Engineer: The target is a PBS lyase from Methanoculleus, possibly just one domain of it. The site is mostly helical and mixes exposed hydrophobic side chains with acids and bases. How can an antibody Fv cover the greasy parts while satisfying the charges?

Target sequence: MPTIDEIDTMRDARDVDGLIRALADPDEFVRSQAALSLGTLADPRAEEPLARVKSEDPSASVREAAATAHRWVVGRLREIEATR

Starting Fv: VH: QVQLQQSGPEVVKPGASVKMSCKASGYTFDDYPMHWVRQKPGQGLDWIGYIFPGDGDTDYDEKFKGKATLTSDTSTSTAYMELSSLRSEDTAVYYCARTPFDLALFGVFAYWGQGTLVTVSS VL: DIVMTQSPDSLAVSLGERVTMNCKSSQSLYYSKYSSSPLAWYQQKPGQSPKLLIYWASTRASGVPDRFSGSGSGTDFTLTISSVQAEDVAVYYCQQQYSSYTFGGGTKLEIK

Backbone model:
Amino acid sequence: MPTIDEIDTMRDARDVDGLIRALADPDEFVRSQAALSLGTLADPRAEEPLARVKSEDPSASVREAAATAHRWVVGRLREIEATR
Amino acid sequence: QVQLQQSGPEVVKPGASVKMSCKASGYTFDDYPMHWVRQKPGQGLDWIGYIFPGDGDTDYDEKFKGKATLTSDTSTSTAYMELSSLRSEDTAVYYCARTPFDLALFGVFAYWGQGTLVTVSS
Amino acid sequence: DIVMTQSPDSLAVSLGERVTMNCKSSQSLYYSKYSSSPLAWYQQKPGQSPKLLIYWASTRASGVPDRFSGSGSGTDFTLTISSVQAEDVAVYYCQQQYSSYTFGGGTKLEIK
């Protein structure tokens, strides 16, 4: 299980799969930071995991982080599609 | 520049409902949650809940479930809060507030409306 | 929920004095590797809405004068104003950034 300190390392290394795994961490602050990090990376792989977390996570702060990050990812995907 | 302009003060009787507004500008309204915070006279700050305007998703602190209802109108960039079954202890200033886009500032409120005073008097 | 307790409830000082106020959380806000805690401070001047001063315990928000500083980690946090100005008359609130949105009860600062 990644620590909160490892979330910043994963984001800097663009470790999307690691950050997606951190969305299941028992610590709600780790989950919220992982969600926000995925949002800033805006990798399409994060869309479905973030959508699930925003609706299902027991923590209000995690649901908010995931919803925000999900919009950032979706917005980026729409930008890419519009330039095709 | 992010700006949050709230509706004017309300004086209402116990048992009534009130609906107040928060008009946003300077950012993409749909993309950020709008939060609401209560401040009773001479007291501190209580988080009420938030709404994501784009899809209408809401979340509330437990003590405000059944009391507050959050809605929005994306065509006018306006968030609304309705308070029902008002009692004298609901007299307070109600703020809309927003978290910033910056990752390091998540969980804090960098932008605040000017507040809406609701006075419940018999 | 995390309970945030501020002290003192109020204080009055002369212009130019150094002021210290405290915030304590009911559980640790420790973020071990970065020596930082997710803790914010707000200033609310009379008749105004709150204004963000400090986040992550010690980082000043944009436009905040450097006479304001924050310190502490874990459960004990301090806001310091190195030389109080007349415009610093306000209530100061701490808020934990760790989970949910919990504020302290506030510290009121007045000028003698």
């Amino acid at each position: 299980m990644p620590t909160i300190d490892e979330i910043d390392t994963m984001r800097d290394a663009r470790d999307v799969d690691g950050l997606i795994r951190a969305l299941a961490d028992p610590d709600e602050f780790v989950r919220s930071q992982a969600a926000l990090s995925l949002g800033t990376l805006a990798d399409p792989r994060a869309e479905e995991p973030l959508a699930r977390v925003k609706s299902e996570d027991p923590s209000a702060s995690v649901r908010e982080a995931a919803a925000t990050a999900h919009r950032w990812v979706v917005g980026r995907l729409r930008e890419i599609e519009a330039t095709r | 520049q992010v700006q949050l302009q709230q509706s004017g003060p309300e004086v209402v009787k116990p048992g009534a409902s009130v609906k107040m507004s928060c008009k946003a500008s300077g950012y993409t309204f749909d993309d950020y949650p709008m939060h609401w915070v209560r401040q009773k006279p001479g007291q501190g700050l209580d988080w009420i809940g938030y709404i994501f305007p784009g899809d209408g998703d809401t979340d509330y602190d437990e003590k405000f479930k059944g009391k507050a209802t959050l809605t929005s109108d994306t065509s006018t960039s306006t968030a609304y809060m309705e308070l029902s079954s008002l009692r004298s202890e609901d007299t307070a200033v109600y703020y809309c507030a927003r978290t910033p886009f910056d990752l390091a500032l998540f969980g804090v409120f960098a932008y605040w409306g000017q507040g809406t005073l609701v006075t419940v008097s018999s | 929920d995390i309970v945030m307790t501020q002290s003192p409830d109020s204080l009055a000082v002369s212009l130019g004095e150094r002021v210290t106020m405290n915030c304590k959380s009911s559980q640790s806000l420790y973020y071990s590797k970065y020596s930082s805690s997710p803790l914010a401070w707000y200033q609310q001047k009379p008749g105004q809405s709150p204004k963000l001063l400090i986040y992550w315990a010690s980082t000043r928000a944009s436009g905040v004068p450097d006479r304001f500083s924050g310190s502490g980690s874990g459960t004990d946090f301090t806001l310091t104003i190195s030389s109080v100005q007349a415009e610093d008359v306000a209530v100061y609130y701490c808020q934990q950034q760790y989970s949910s949105y919990t504020f302290g009860g506030g510290t009121k600062l007045e000028i003698k």

Analyst: Every structure and binding effect here is a computed prediction, not a measurement. H: and L: mark the antibody's heavy and light chains, each numbered sequentially; unprefixed residues belong to the target. Each trial is compared with the parent, the best design so far.

Engineer: What does H:p.Phe52Tyr + L:p.Tyr101Phe do?

Analyst: It ranks worse. In the parent, H:Phe52 in CDR-H2 lies against Ala67, Thr68 and Arg71, while L:Tyr101 in CDR-L3 hydrogen-bonds to Glu64. Phenylalanine lacks the hydroxyl for that bond, but the variant has no reliable pose, so the cause stays open.

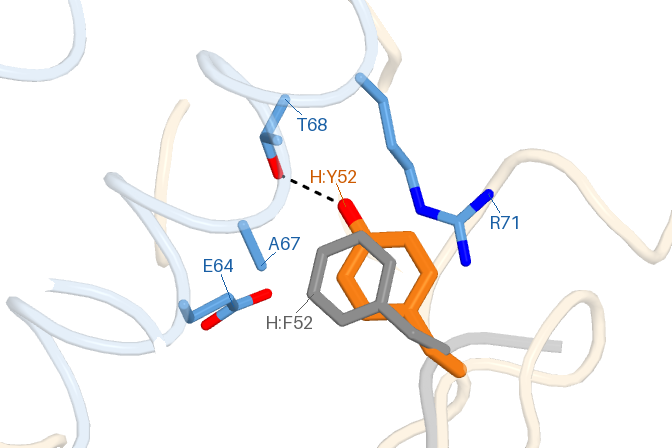
H:p.Phe52Tyr near Glu64, Ala67, Thr68 and Arg71, with the old side chain gray, the new one orange and target residues blue. Dashes in these pictures mark polar contacts in a single prediction; a bond that most other predictions lack is treated as absent in the text.

Engineer: And H:p.Pro33Lys + H:p.Phe106Val?

Analyst: The modelled interface deteriorates sharply. H:Pro33 in CDR-H1 rests on Glu64, and H:Phe106 in CDR-H3 covers Leu36, Glu64 and Ala65. Valine offers much less surface, a plausible cost, though the new arrangement is too uncertain to read.

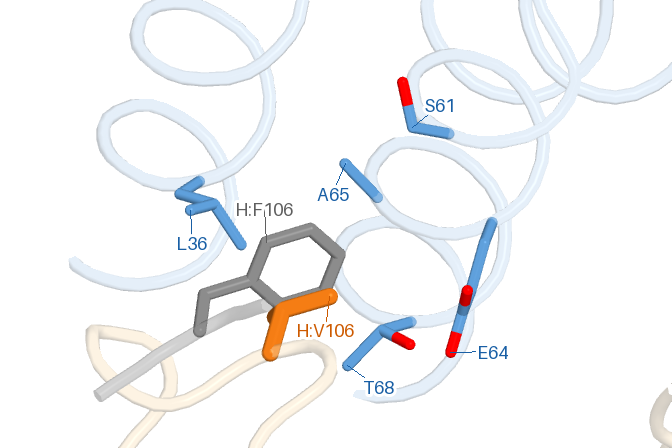
H:p.Phe106Val beside Leu36, Glu64 and Ala65.

Engineer: How about H:p.Asp30Ile + L:p.Pro38Met?

Analyst: That pair ranks worse. H:Asp30 only grazes Arg71, and L:Pro38 in CDR-L1 sits against Phe29. The swaps remove a charge and a backbone constraint, but without a trustworthy pose neither can be blamed.

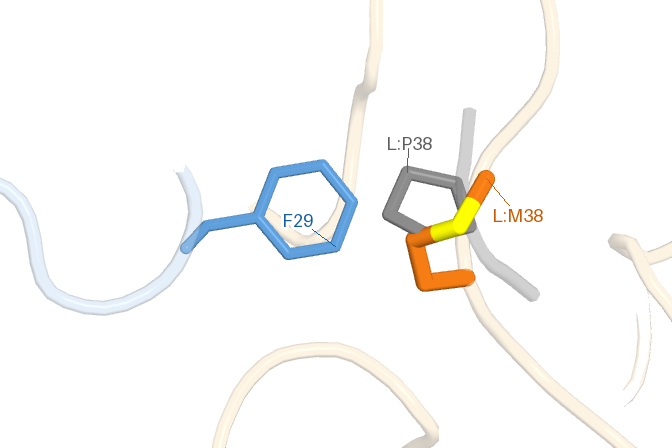
L:p.Pro38Met beside Phe29.

Engineer: What happens with H:p.Thr99Arg + L:p.Tyr101Trp?

Analyst: The pair is predicted to stabilize the complex, and it becomes the parent. H:Thr99 in CDR-H3 hardly reaches Glu64, whereas the longer, positive arginine forms a salt bridge with it. L:Trp101 gives up the tyrosine's hydrogen bond but spreads over Ala60, Ser61 and Glu64. H:Phe106 also leaves Glu64 and picks up Phe29 and Ser32. One swap may satisfy the acid while the other adds packing, though their shares are unknown.

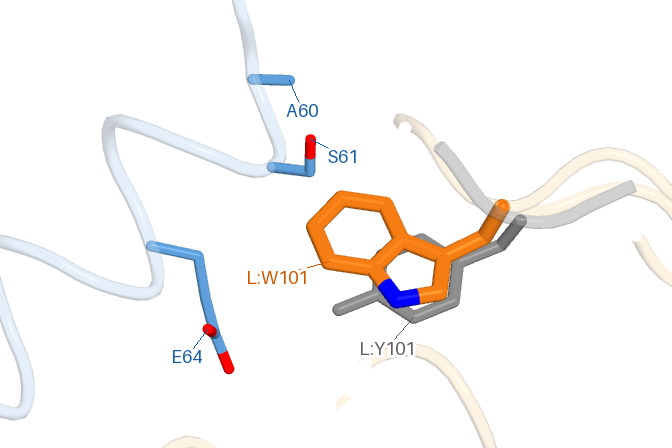
L:p.Tyr101Trp with Ala60, Ser61 and Glu64.

Engineer: On that parent, what of H:p.Pro33Tyr + H:p.Asp57Glu?

Analyst: The modelled interface improves, so both swaps carry forward. H:Tyr33 keeps the Glu64 contact and adds Ala67. In CDR-H2, H:Asp57 pairs with Lys54, and glutamate, a methylene longer, also reaches Arg63. H:Tyr50 gains a hydrogen bond to Arg63, although some neighboring packing is lost. Better pairing with these bases may contribute.

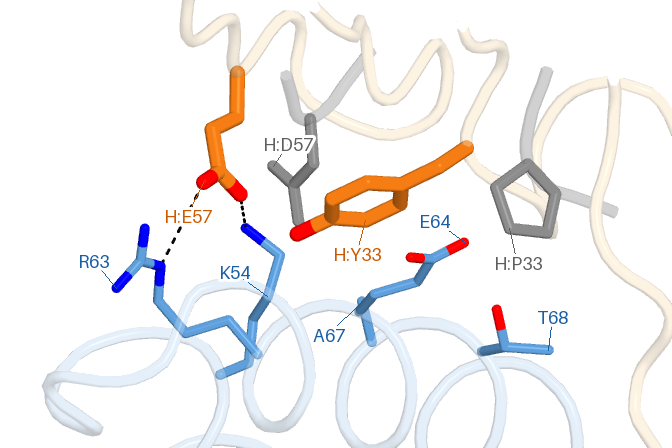
H:p.Pro33Tyr + H:p.Asp57Glu among Lys54, Arg63, Glu64 and Ala67.

Engineer: What about H:p.Tyr33Arg + L:p.Tyr98Leu?

Analyst: It ranks far worse. H:Arg33 makes a salt bridge to Glu64 but sits near the like charge of Arg63. In CDR-L3, leucine still touches Phe29 but cannot keep L:Tyr98's hydrogen bond to Asp27. The pose shifts, and H:Asp55 loses its salt bridge to Lys54. Repulsion and lost polar contacts could outweigh the new ion pair.

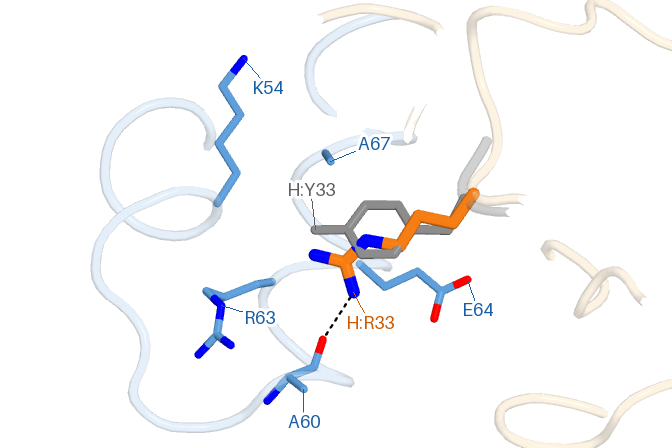
H:p.Tyr33Arg near Ala60, Arg63 and Glu64.

Engineer: How does H:p.Tyr32Ser + H:p.Phe52Glu fare?

Analyst: It is predicted to destabilize the complex greatly. H:Tyr32 in CDR-H1 leans on Thr68, while serine makes no lasting contact. H:Glu52 trades the ring's packing on Lys54, Ala67 and Arg71 for salt bridges to both bases, yet H:Glu57 loses its own to Lys54 and Arg63. The added acid may simply compete with its neighbor while aromatic cover disappears.

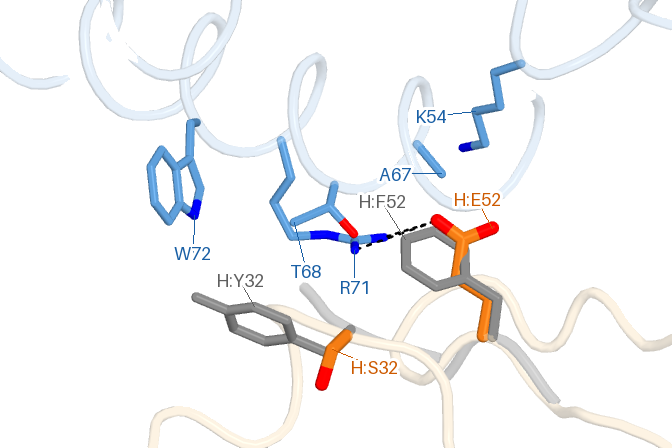
H:p.Tyr32Ser + H:p.Phe52Glu with Lys54, Ala67, Thr68 and Arg71.

Engineer: And H:p.Phe106Leu + L:p.Ser99Arg?

Analyst: This ranks far below the parent. Leucine retains Phe29, Ser32 and Leu36 but misses Ser61 and Ala65, which the ring reaches. In CDR-L3, L:Arg99 pairs with Glu28 in place of a backbone hydrogen bond to Ser61, and L:Tyr98 loses its bond to Asp27. The new salt bridge apparently cannot cover those losses.

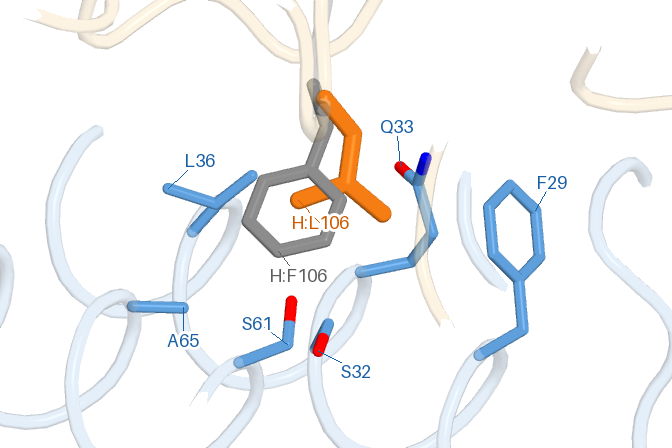
H:p.Phe106Leu among Phe29, Ser32, Leu36, Ser61 and Ala65.

Engineer: What comes of H:p.Asp31Gly + H:p.Tyr33Trp?

Analyst: A steep deterioration of the modelled interface. The parent's H:Asp31 pairs with Arg71 and bonds to Thr68 through its backbone. Glycine removes that charge, and tryptophan adds bulk where H:Tyr33 meets Glu64 and Ala67. Either could matter, but no dependable pose emerges.

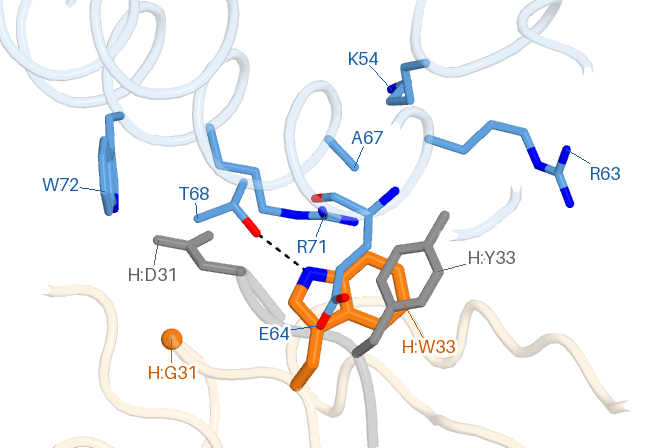
H:p.Asp31Gly + H:p.Tyr33Trp near Glu64, Ala67, Thr68 and Arg71.

Engineer: What about H:p.Arg99Tyr + H:p.Phe106Trp?

Analyst: They rank much worse. H:Tyr99 offers Glu64 a neutral hydrogen bond instead of a salt bridge. H:Trp106 keeps Leu36 and Ala65 but moves toward Glu64 and Thr68, abandoning Phe29, Ser32 and Ser61. Smaller and larger replacements for H:Phe106 both accompany losses, suggesting a particular fit, though each comes with another swap.

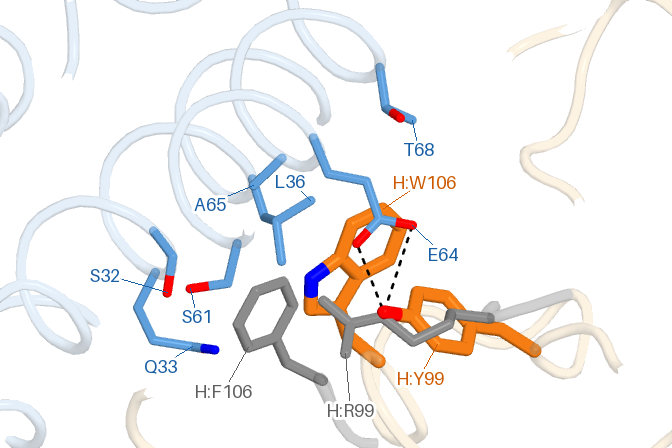
H:p.Arg99Tyr + H:p.Phe106Trp with Leu36, Glu64, Ala65 and Thr68.

Engineer: And H:p.Phe101Ile + L:p.Tyr31Met?

Analyst: Marked destabilization is predicted. H:Phe101 in CDR-H3 spans Leu36, Thr68, Ala69 and Trp72, while isoleucine keeps only Trp72. In CDR-L1, methionine touches Phe29, where this parent's tyrosine has no persistent contact. Losing the flat ring that bridges helices seems the likelier cost.

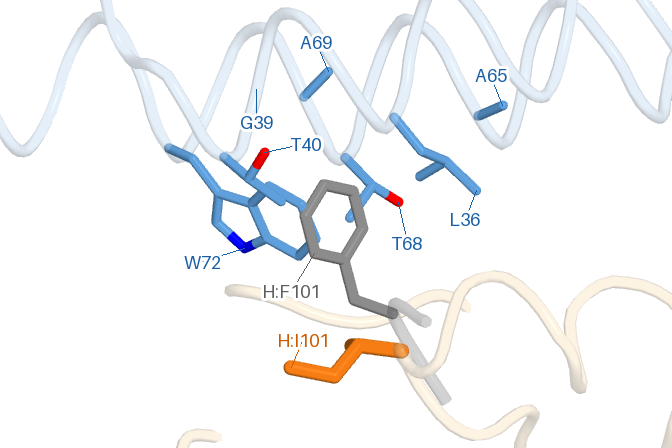
H:p.Phe101Ile beside Leu36, Thr68, Ala69 and Trp72.

Engineer: How does H:p.Tyr32Met + H:p.Tyr33Phe compare?

Analyst: It ranks far worse. H:Met32 lets go of Thr68, while H:Phe33 keeps Glu64 and Ala67 and adds Thr68. Packing of H:Asp31 on Arg71 and H:Phe52 on Lys54 also goes. Like serine, methionine fails to hold the target at H:32, which hints that tyrosine matters there.

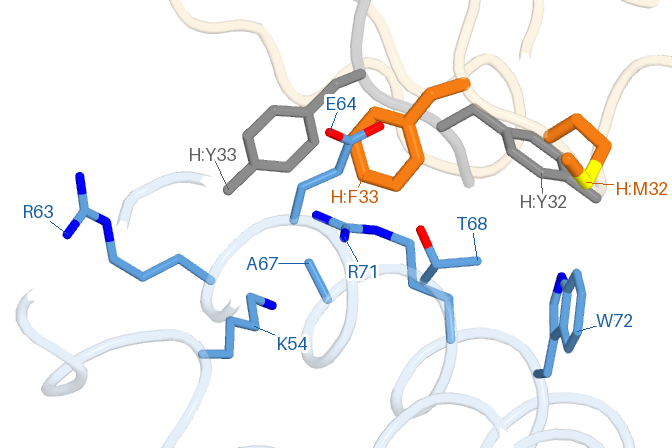
H:p.Tyr32Met + H:p.Tyr33Phe near Glu64, Ala67 and Thr68.

Engineer: What does H:p.Tyr33Gly + L:p.Lys33Gly do?

Analyst: It ranks better and becomes the parent. H:Gly33 loses Ala67 and only brushes Glu64. In CDR-L1, L:Gly33 gives up the lysine's packing and backbone hydrogen bond with Asp5. Meanwhile H:His35 and H:Tyr50 regain packing on Glu64, and H:Asp30 gains a backbone bond to Arg71, though H:Tyr50 releases Ala60 and Arg63. Glycine may let neighbors settle, but small size is no simple rule, since tyrosine at H:33 also features in an improvement.

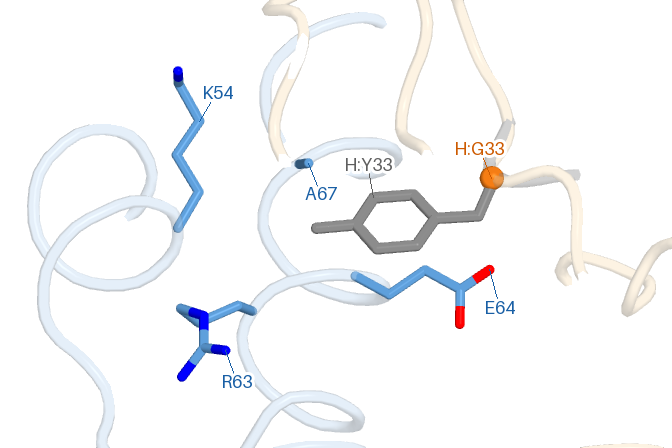
H:p.Tyr33Gly near Arg63, Glu64 and Ala67.

Engineer: And H:p.Pro100Asp + L:p.Gln97Asn?

Analyst: The modelled interface improves, and both swaps are kept. Neither residue at H:100 in CDR-H3 holds the target, and L:97 in CDR-L3 only skims Phe29 either way, so direct contacts don't explain it. Elsewhere, H:Asp30 exchanges its backbone bond to Arg71 for a salt bridge, H:Phe101 trades Ala69 for Glu64, and H:Phe106 reaches Gln33. A change in loop shape is one possibility.

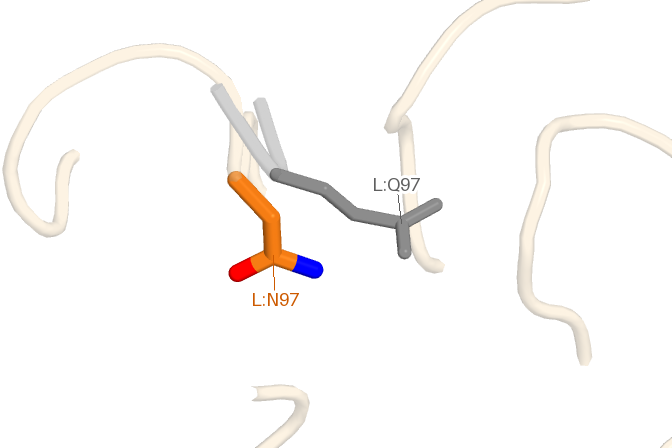
L:p.Gln97Asn, with no target residue near enough to be drawn.

Engineer: What about H:p.Leu103Tyr + L:p.Tyr34His?

Analyst: The ranking is essentially unchanged, so the parent stays. H:Leu103 in CDR-H3 nestles against Arg11, Leu36 and Thr40, while tyrosine finds no stable contact. In CDR-L1, L:Tyr34 covers Ile4 and Asp5, and histidine merely grazes Asp5. The contacts don't explain why these losses cost so little.

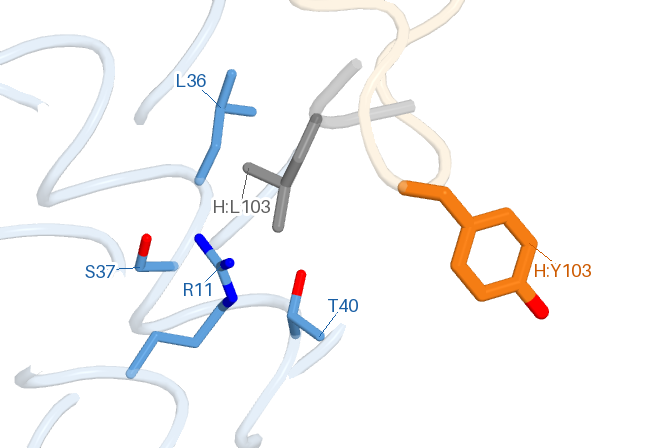
H:p.Leu103Tyr near Arg11, Leu36 and Thr40.

Engineer: Which design comes out best overall?

Analyst: That same parent, which ranks far better than the start and has a confidently modelled interface. Relative to the start, it carries H:p.Pro33Gly + H:p.Asp57Glu + H:p.Thr99Arg + H:p.Pro100Asp + L:p.Lys33Gly + L:p.Gln97Asn + L:p.Tyr101Trp.

Final Fv: VH: QVQLQQSGPEVVKPGASVKMSCKASGYTFDDYGMHWVRQKPGQGLDWIGYIFPGDGETDYDEKFKGKATLTSDTSTSTAYMELSSLRSEDTAVYYCARRDFDLALFGVFAYWGQGTLVTVSS VL: DIVMTQSPDSLAVSLGERVTMNCKSSQSLYYSGYSSSPLAWYQQKPGQSPKLLIYWASTRASGVPDRFSGSGSGTDFTLTISSVQAEDVAVYYCQQNYSSWTFGGGTKLEIK

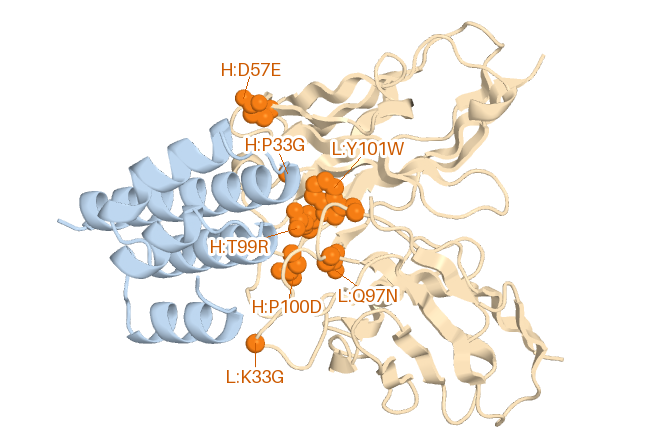
The whole final complex, with the target pale blue, the binder pale orange and side chains that differ from the start as orange spheres.

Engineer: So what does this target want from a binder?

Analyst: The predictions favor aromatic cover combined with well-placed charges. Phenylalanines at H:101 and H:106 cover the stretch from Phe29 through Leu36 to Trp72, while H:Tyr32 and H:Phe52 lie around Thr68. Glu64 takes a salt bridge from H:Arg99 and a hydrogen bond from H:His35, with L:Trp101 nearby on Ala60 and Ser61. The bases suit acids: H:Asp30 and H:Asp31 for Arg71, H:Asp55 for Lys54, and H:Asp59 for Arg63. Light-chain rings surround Phe29, with L:Tyr98 also bonding to Asp27. Glycine is accommodated at H:33 and L:33.

The predictions argue against replacing the rings at H:32, H:52, H:101 or H:106, putting a positive charge at H:33 near Arg63, or adding salt bridges at the expense of existing packing and hydrogen bonds. Because every trial pairs its swaps, these preferences for single positions remain inferences.